# Shaping a minibinder for a RelE/ParE family toxin

A tryptophan on a strand near the N-terminus marks the binding site on this target, a type II toxin-antitoxin system RelE/ParE family toxin from Desulfovibrionaceae. Every structure and outcome here is computed, not measured.

Target sequence: MKILYWVGDAKENLREFRGTVQDEAGTTLRKIQYGQTPVSACPLNNLAKGVTGVYELKIDHDKETYRVVYVAKLAKGVYVLHAFLKKSKSGIGIPPKDKDIILRRYKMARQHDGA

Starting 94-residue minibinder: SPLTEALFSDDNPDYISLNKKPSEEQEKELDEYIDELIKSGKLKPVSESGRKILRAIFKDFFSLTGNKEEYLENFEKFIFSEENKDKILELIAQ

Predicted complex (target, then binder):
């Protein structure tokens, strides 16, 4: 079973979500620690050149979709990079602010891992 | 739930938080470092909202190690890298 690393304030962000969202995230992240790729996990392609293996969990609650972004192919374990709420009508893709956080923390995770 | 409580526990070895936080004195040193980058010409003058963005980026790199030489070096490498410099400069310039 892999260790899960919270990068930056990703843990605090997820902790601010509804209890049911936290429970679903916890259950799903545990499966990822055991090496599974859950059905709710979608790859984030084209974040930036050379950035691969980044996934987002989509957790729906009412009319809102919560996103938990992680990378699981690194040697030390699973790295949770970011967690945020995306309104259903905010457009296609990840908001620029959240994309910048994800890209920065991807580099941090690789640095921590030694990759 | 018990799983959710374990997920957020500070003493569970299956879950490790890379979120070291700077002291108030270290936050002041960060602001002084940003001022030095501006004064030296490495960084253009920034708005207050741009400074808040730089503080958030700096705190992320601090969260990883807490080692002054490492997090300042990583902050500069990230800010001034060819991949990021134009995007970051656009976000902080107002």

The binder's strand pairs with the target strand carrying W6, its helix 1 lies against that tryptophan, and its helix 3 meets the target's basic C-terminal helix. Each candidate changes the template, meaning the best design so far, and is compared with it. Target residues are always identified as such; all others are the binder's.

## Candidate 1: F78Y

F78Y is predicted to stabilize the complex. Either ring in helix 4 rests against target R104, and tyrosine adds a hydroxyl that may suit these charged surroundings. Elsewhere, L91 gains contact with target P96, K97 and D100, while L64 leaves target Q111 and H112. This becomes the template.

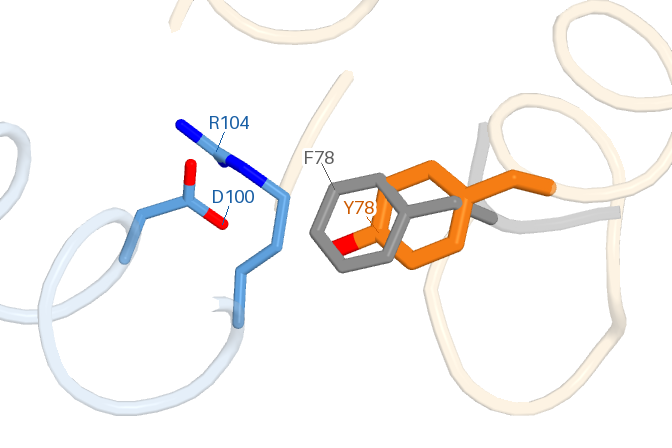
F78Y by target D100 and R104, with the old binder overlaid on the new pose: old side chain gray, new one orange, target residues blue. Only one of the repeated predictions is pictured each time, with dashes for its possible hydrogen bonds; some don't hold up in repeat predictions, and the text doesn't count them.

## Candidate 2: K87I

With K87I, predicted binding is essentially unchanged. In helix 5, lysine forms a salt bridge with target D100, which isoleucine only grazes. The bridge appears dispensable, but the change is not kept.

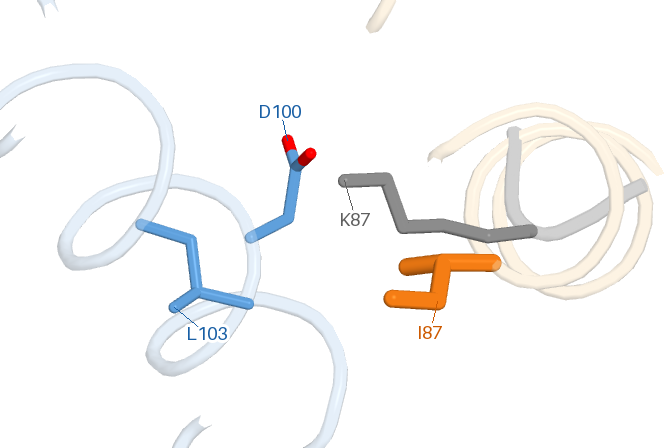
K87I beside target D100 and L103.

## Candidate 3: L3E, N19D, L64V

Computed binding goes down with L3E, N19D and L64V. In helix 1, residue 3 moves from target R30 to G26 and T27. Loop residue N19 hydrogen-bonds to target G8 and E12, whereas aspartate puts a negative charge beside that glutamate, a plausible penalty. V64 in helix 3 still reaches target M108. The template stays.

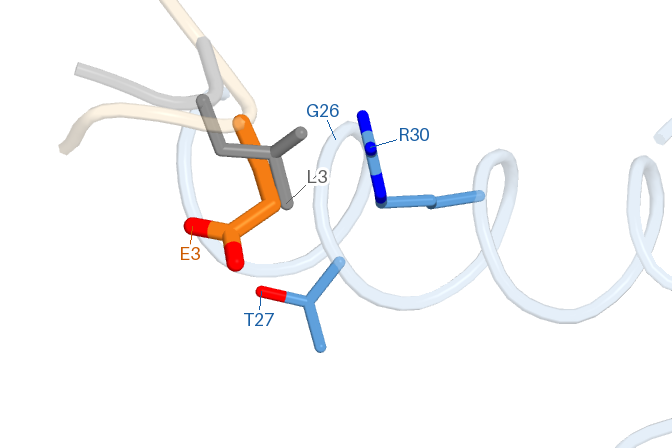
L3E with target G26, T27 and R30.

## Candidate 4: K59E, K77D, K87I

Combining K59E, K77D and K87I gives higher predicted affinity, and all three carry forward. I87 now lies against target P96, K99 and D100. Positions 59 and 77, in helices 3 and 4, make no lasting target contact. Since K87I alone was neutral, the charge reversals probably contribute, perhaps by complementing the basic target from a distance.

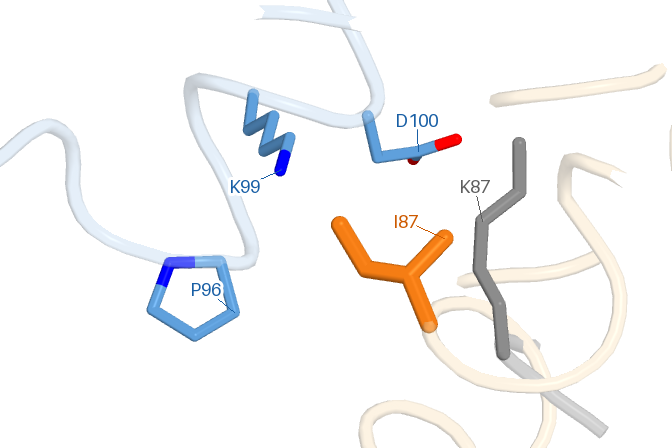
K87I among target P96, K99 and D100.

## Candidate 5: A56V, I57A, D60E

A56V, I57A and D60E, all in helix 3, are predicted to destabilize the complex greatly. Residue 56 still only brushes target R104, and A57 offers it less surface than isoleucine. E60 keeps the salt bridges to target R104 and R105, but its longer side chain approaches target D9. Repulsion and thinner packing could both explain this rejected candidate.

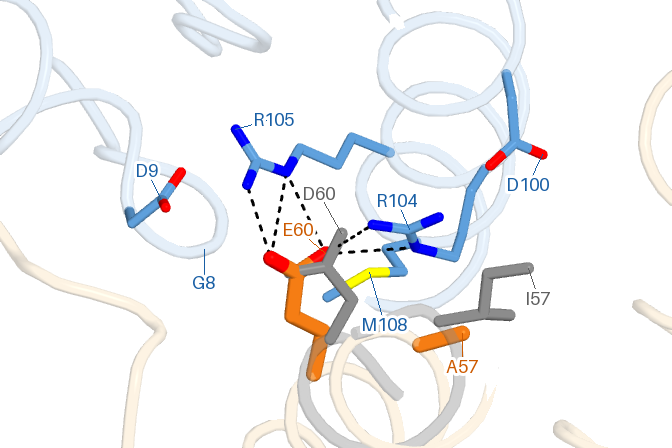
D60E and I57A with target G8, D9, D100, R104, R105 and M108.

## Candidate 6: Y15F, D60N, E83R

Predicted binding is sharply reduced by Y15F, D60N and E83R. No reliable pose emerges, so only the template offers clues. There, Y15 on the strand hydrogen-bonds to target R30 and Q33, and D60 pairs with target R104 and R105; the changes remove the hydroxyl and charge responsible. Loop residue 83 also turns positive near target K49. None is kept.

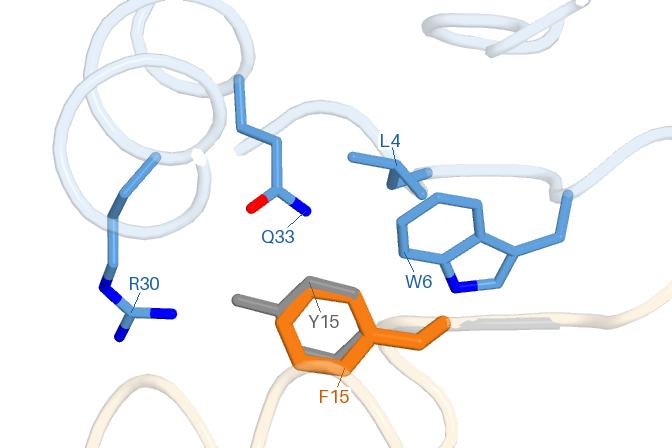
Y15F with target L4, W6, R30 and Q33.

## Candidate 7: D10N, L18V, E83K

D10N, L18V and E83K send computed binding far down, leaving the pose uncertain and the template in place. Asparagine cannot replace the salt bridge from loop residue D10 to target K11. Valine shortens a strand side chain that touches target Y5 and H112. Residue 83 again turns positive, which may be unfavorable against a basic partner.

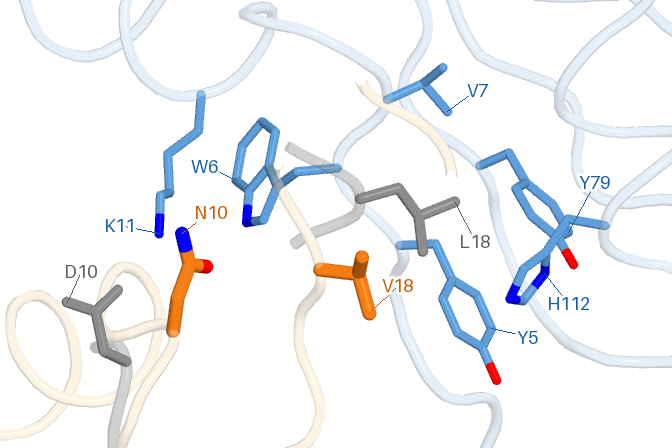
L18V and D10N laid onto the earlier design's pose, with target Y5, W6, V7, K11, Y79 and H112.

## Candidate 8: F8E

F8E leaves predicted affinity about level and is not adopted. The phenylalanine in helix 1 touches target W6, K11, L14, R15 and Q22, while glutamate merely skims R15. A new salt bridge from E5 to target R30 may compensate, but the contacts do not fully explain this tolerance.

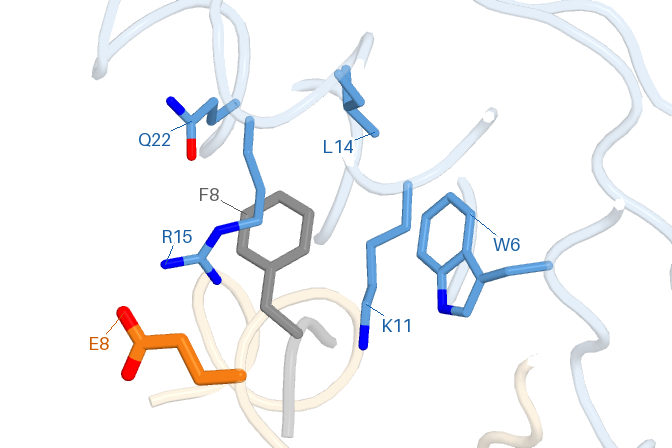
F8E with target W6, K11, L14, R15 and Q22.

## Candidate 9: Y15M, I16Y, E90A

With Y15M, I16Y and E90A, predicted affinity is much lower. The binder settles differently: M15 trades target L4, R30 and Q33 for M1, and Y16 loses isoleucine's packing with target I3 and Y5 and its backbone pairing with W6. A90 in helix 5 gives up only a faint touch on target P96. Disrupted strand pairing is the likeliest cause, and the template stands.

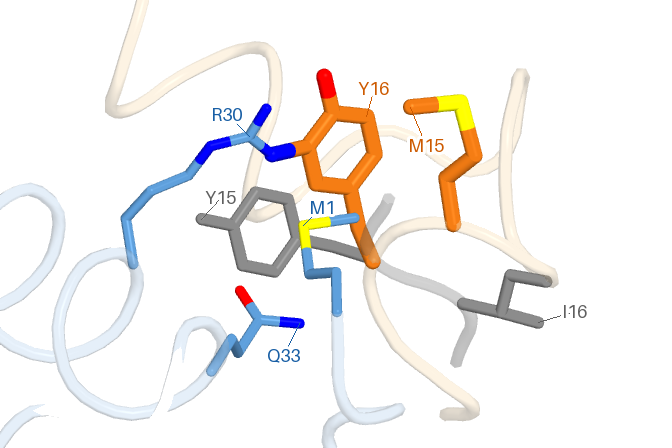
I16Y and Y15M with target M1, R30 and Q33, the old binder overlaid on the new pose.

## Candidate 10: L64F

L64F alone is predicted to destabilize the complex severely and is discarded. The ring in helix 3 still meets target M108 and H112 but loses Q111, and I87 slips off target P96. These small losses hardly explain the drop; the rigid ring may fit poorly where leucine sat.

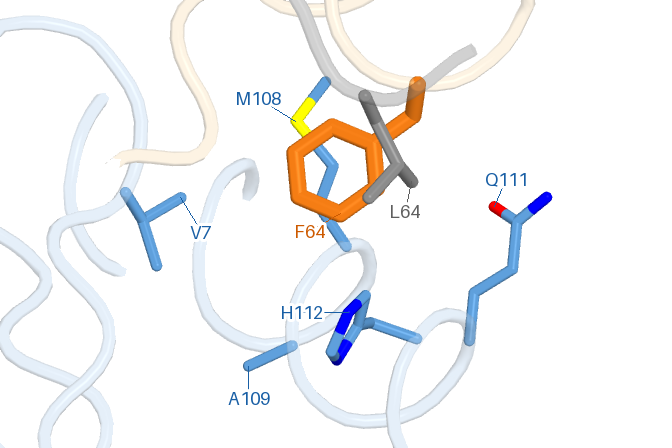
L64F with target V7, M108, A109, Q111 and H112.

## Candidate 11: P13W, S17R, L18I

Computed binding falls steeply with P13W, S17R and L18I. Loop residue 13 stays marginal to target I3. On the strand, arginine gains a salt bridge to target E12 but replaces serine's hydrogen bond to target K11 with a like-charge encounter. I18 adds target V7 and Y79, while Y15 loses target Q33. Extra contacts need not mean a better fit, and the template remains.

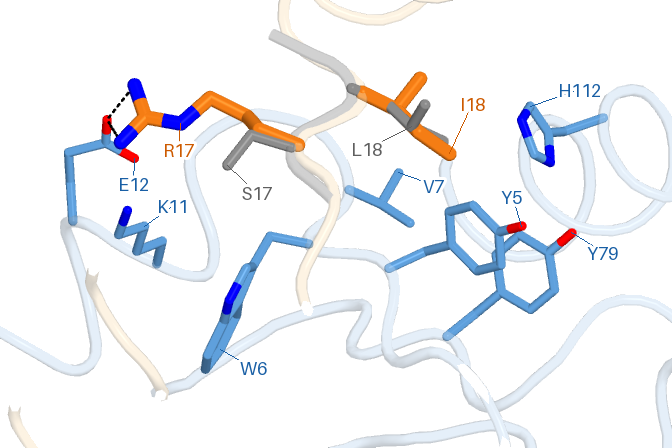
L18I and S17R with target Y5, W6, V7, K11, E12, Y79 and H112.

## Candidate 12: D60S, F61Q, N74Q

For D60S, F61Q and N74Q, predicted binding is greatly reduced, with no dependable pose. In the template, D60 pairs with target R104 and R105, its helix 3 neighbor F61 covers target R104, K107 and M108, and N74 in helix 4 hydrogen-bonds to target Q111. Losing both charge and ring plausibly undoes this patch. The changes are dropped.

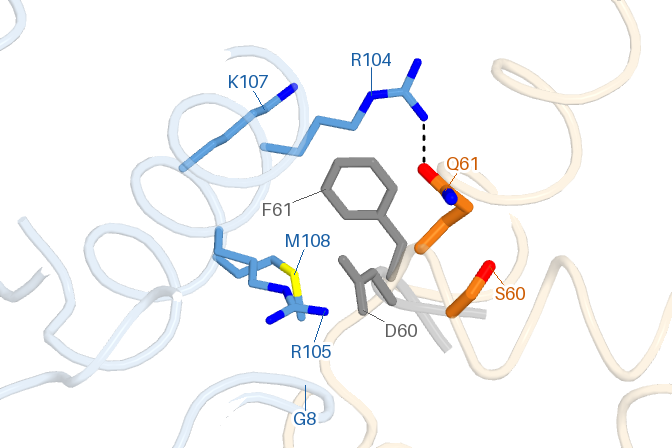
D60S and F61Q with target G8, R104, R105, K107 and M108.

## Candidate 13: L3N, L7H, F61D

L3N, L7H and F61D lower predicted affinity substantially and are set aside. In helix 1, N3 leaves target G26, T27 and R30, and H7 exchanges target W6 for G26. D61 retains only a glancing contact with target M108. Each change makes a hydrophobic side chain polar, so lost packing is a reasonable inference.

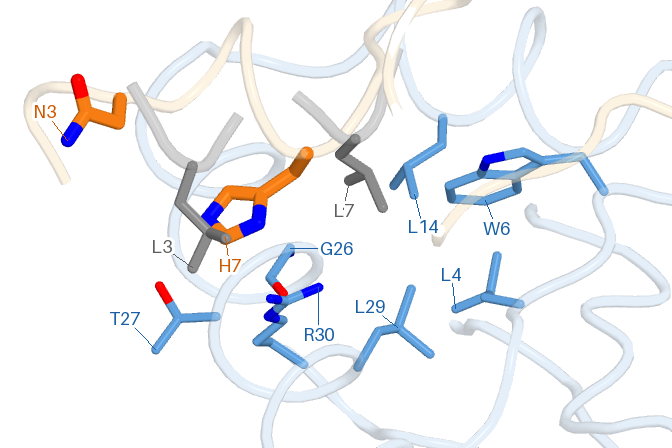
L7H and L3N with target L4, W6, L14, G26, T27, L29 and R30.

## Candidate 14: L3M, Y15F, L91Y

Together, L3M, Y15F and L91Y are predicted to destabilize the complex markedly. M3 keeps leucine's partners, but F15 cannot hydrogen-bond to target R30 and Q33. In helix 5, Y91 bonds to the backbone of target P96 and K97 yet loses D100, while I87 leaves target P96 and K99. The missing hydroxyl or the bulkier residue 91 could be responsible. The template holds.

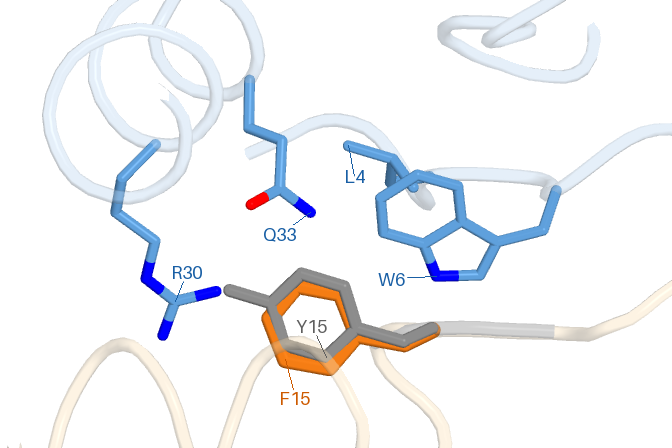
Y15F beside target L4, W6, R30 and Q33.

## Candidate 15: L7M, Q26I, L30A

Predicted binding is improved by L7M, Q26I and L30A, which form the new template. M7 keeps leucine's contacts with target W6 and also reaches target L14 and G26, as a flexible hydrophobic chain can. Nearby, N19 regains target G8 and K21 pairs with target E12. Positions 26 and 30 in helix 2 lie off the interface but could act through the fold, so methionine cannot take sole credit.

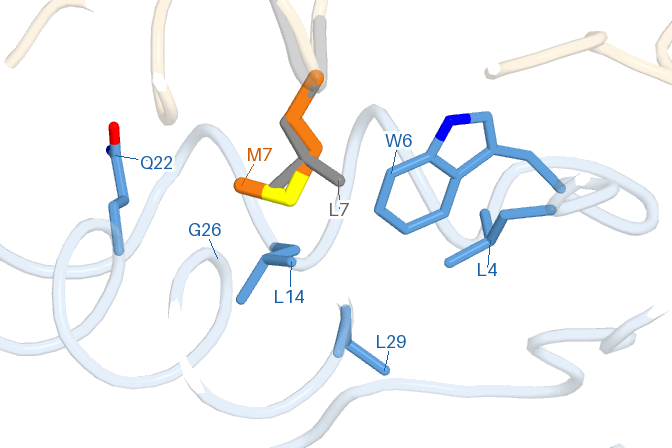
L7M with target L4, W6, L14, Q22, G26 and L29.

## Candidate 16: S17T

S17T makes no appreciable difference to computed binding. On the strand, serine lightly touches target W6 and K11, whereas threonine hydrogen-bonds to K11 and rests against it. Either small hydroxyl residue seems acceptable, and serine stays.

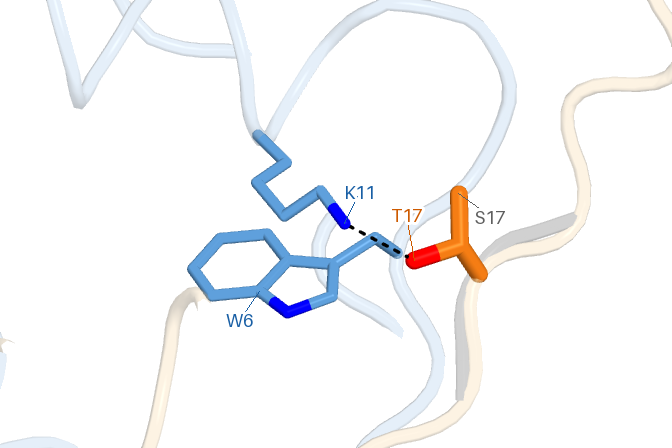
S17T beside target W6 and K11.

## Candidate 17: L3M, I16L, S63Q

Predicted affinity is far lower with L3M, I16L and S63Q, so none carries forward. M3 loses target T27, L16 keeps isoleucine's contacts, and Q63 in helix 3 only brushes target G8. Elsewhere, F8 leaves target W6 and K21 leaves target E12. The contacts give no clear cause, though leucine generally favors strands less than isoleucine does.

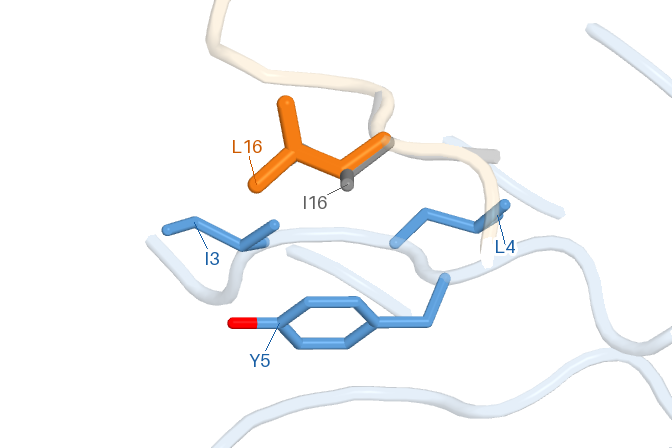
I16L with target I3, L4 and Y5.

## Candidate 18: M7R, I16A, N19Y

M7R, I16A and N19Y bring computed binding down heavily. R7 bonds to the backbone of target G26 but abandons target W6 and L14, and L3 loses its contacts too. A16 preserves strand pairing without reaching target I3, and Y19 forfeits hydrogen bonds to target G8 and E12. The losses probably add up, and the template is retained.

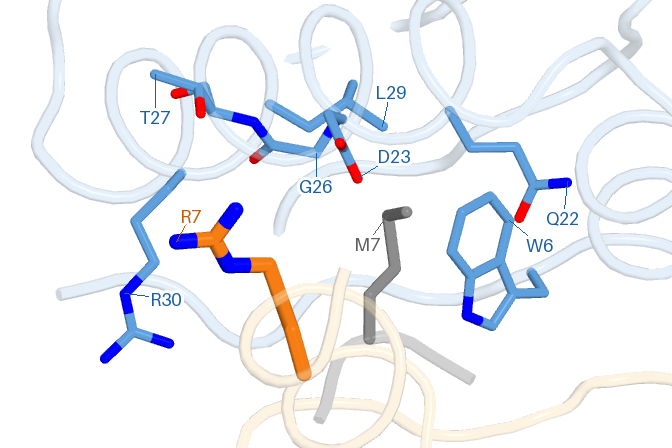
M7R with target W6, Q22, D23, G26, T27, L29 and R30.

## Candidate 19: T4Q, F61L, E83L

With T4Q, F61L and E83L, predicted binding is strongly reduced. Q4 in helix 1 keeps the hydrogen bond to target D23 and adds G19 and Q22, but L3 leaves target R30 and M7 leaves target L14. L61 no longer reaches target K107, and uncharged L83 meets target A48. Looser packing may outweigh the gains, and the candidate is rejected.

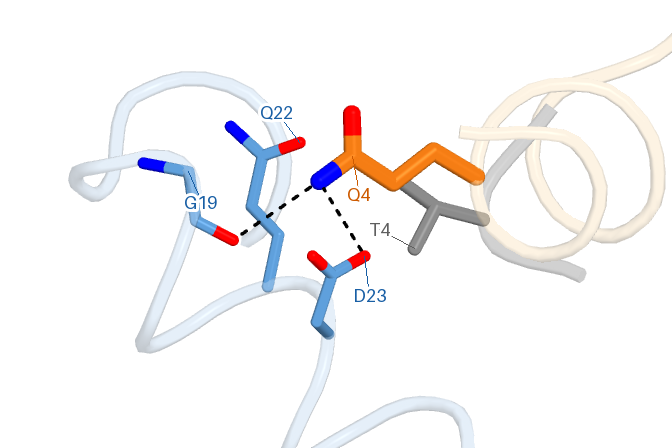
T4Q with target G19, Q22 and D23.

## The resulting design

Candidate 15 is the best overall, carrying L7M, Q26I, L30A, K59E, K77D, F78Y and K87I. Its interface is confidently modelled, and its predicted affinity is far higher than that of the start.

Final sequence: SPLTEAMFSDDNPDYISLNKKPSEEIEKEADEYIDELIKSGKLKPVSESGRKILRAIFEDFFSLTGNKEEYLENFEDYIFSEENKDIILELIAQ

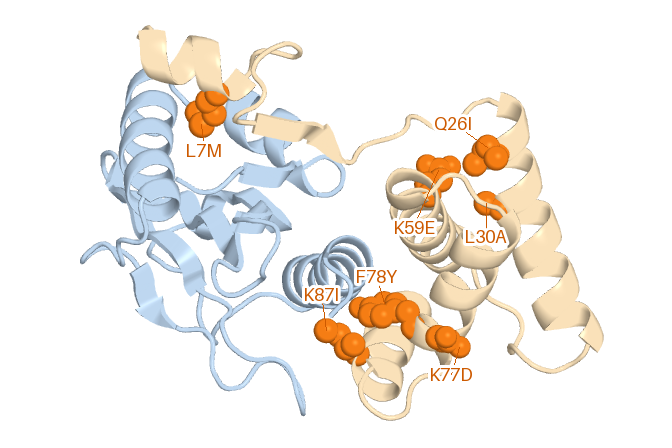
The final complex, target pale blue and binder pale orange, with side chains that differ from the start as orange spheres.

## What this target wants

Most changes came in groups, so many of these preferences are inferred. Along the target strand from L4 to G8, the predictions favor intact backbone pairing, with Y15 hydrogen-bonding to target R30 and Q33 and with I16 and L18 flanking target Y5. They favor hydrophobic side chains at binder positions 3 and 7, including methionine against target W6 and L14. Position 17 accepts serine or threonine, and F8 is replaceable by glutamate.

Against the target's C-terminal helix, they favor a short acid at 60 for target R104 and R105, phenylalanine at 61 and leucine at 64 over target M108, and tyrosine at 78, which in the final model hydrogen-bonds to target D100. Aliphatic residues at 87 and 91 cover target P96, and acids at 59 and 77 appear helpful.

The clearest thing to avoid is phenylalanine at 64. The predictions also argue against designs that remove the Y15 hydroxyl, the D60 charge or the F61 ring, make residue 83 positive, or place like charges beside target D9, K11 or E12.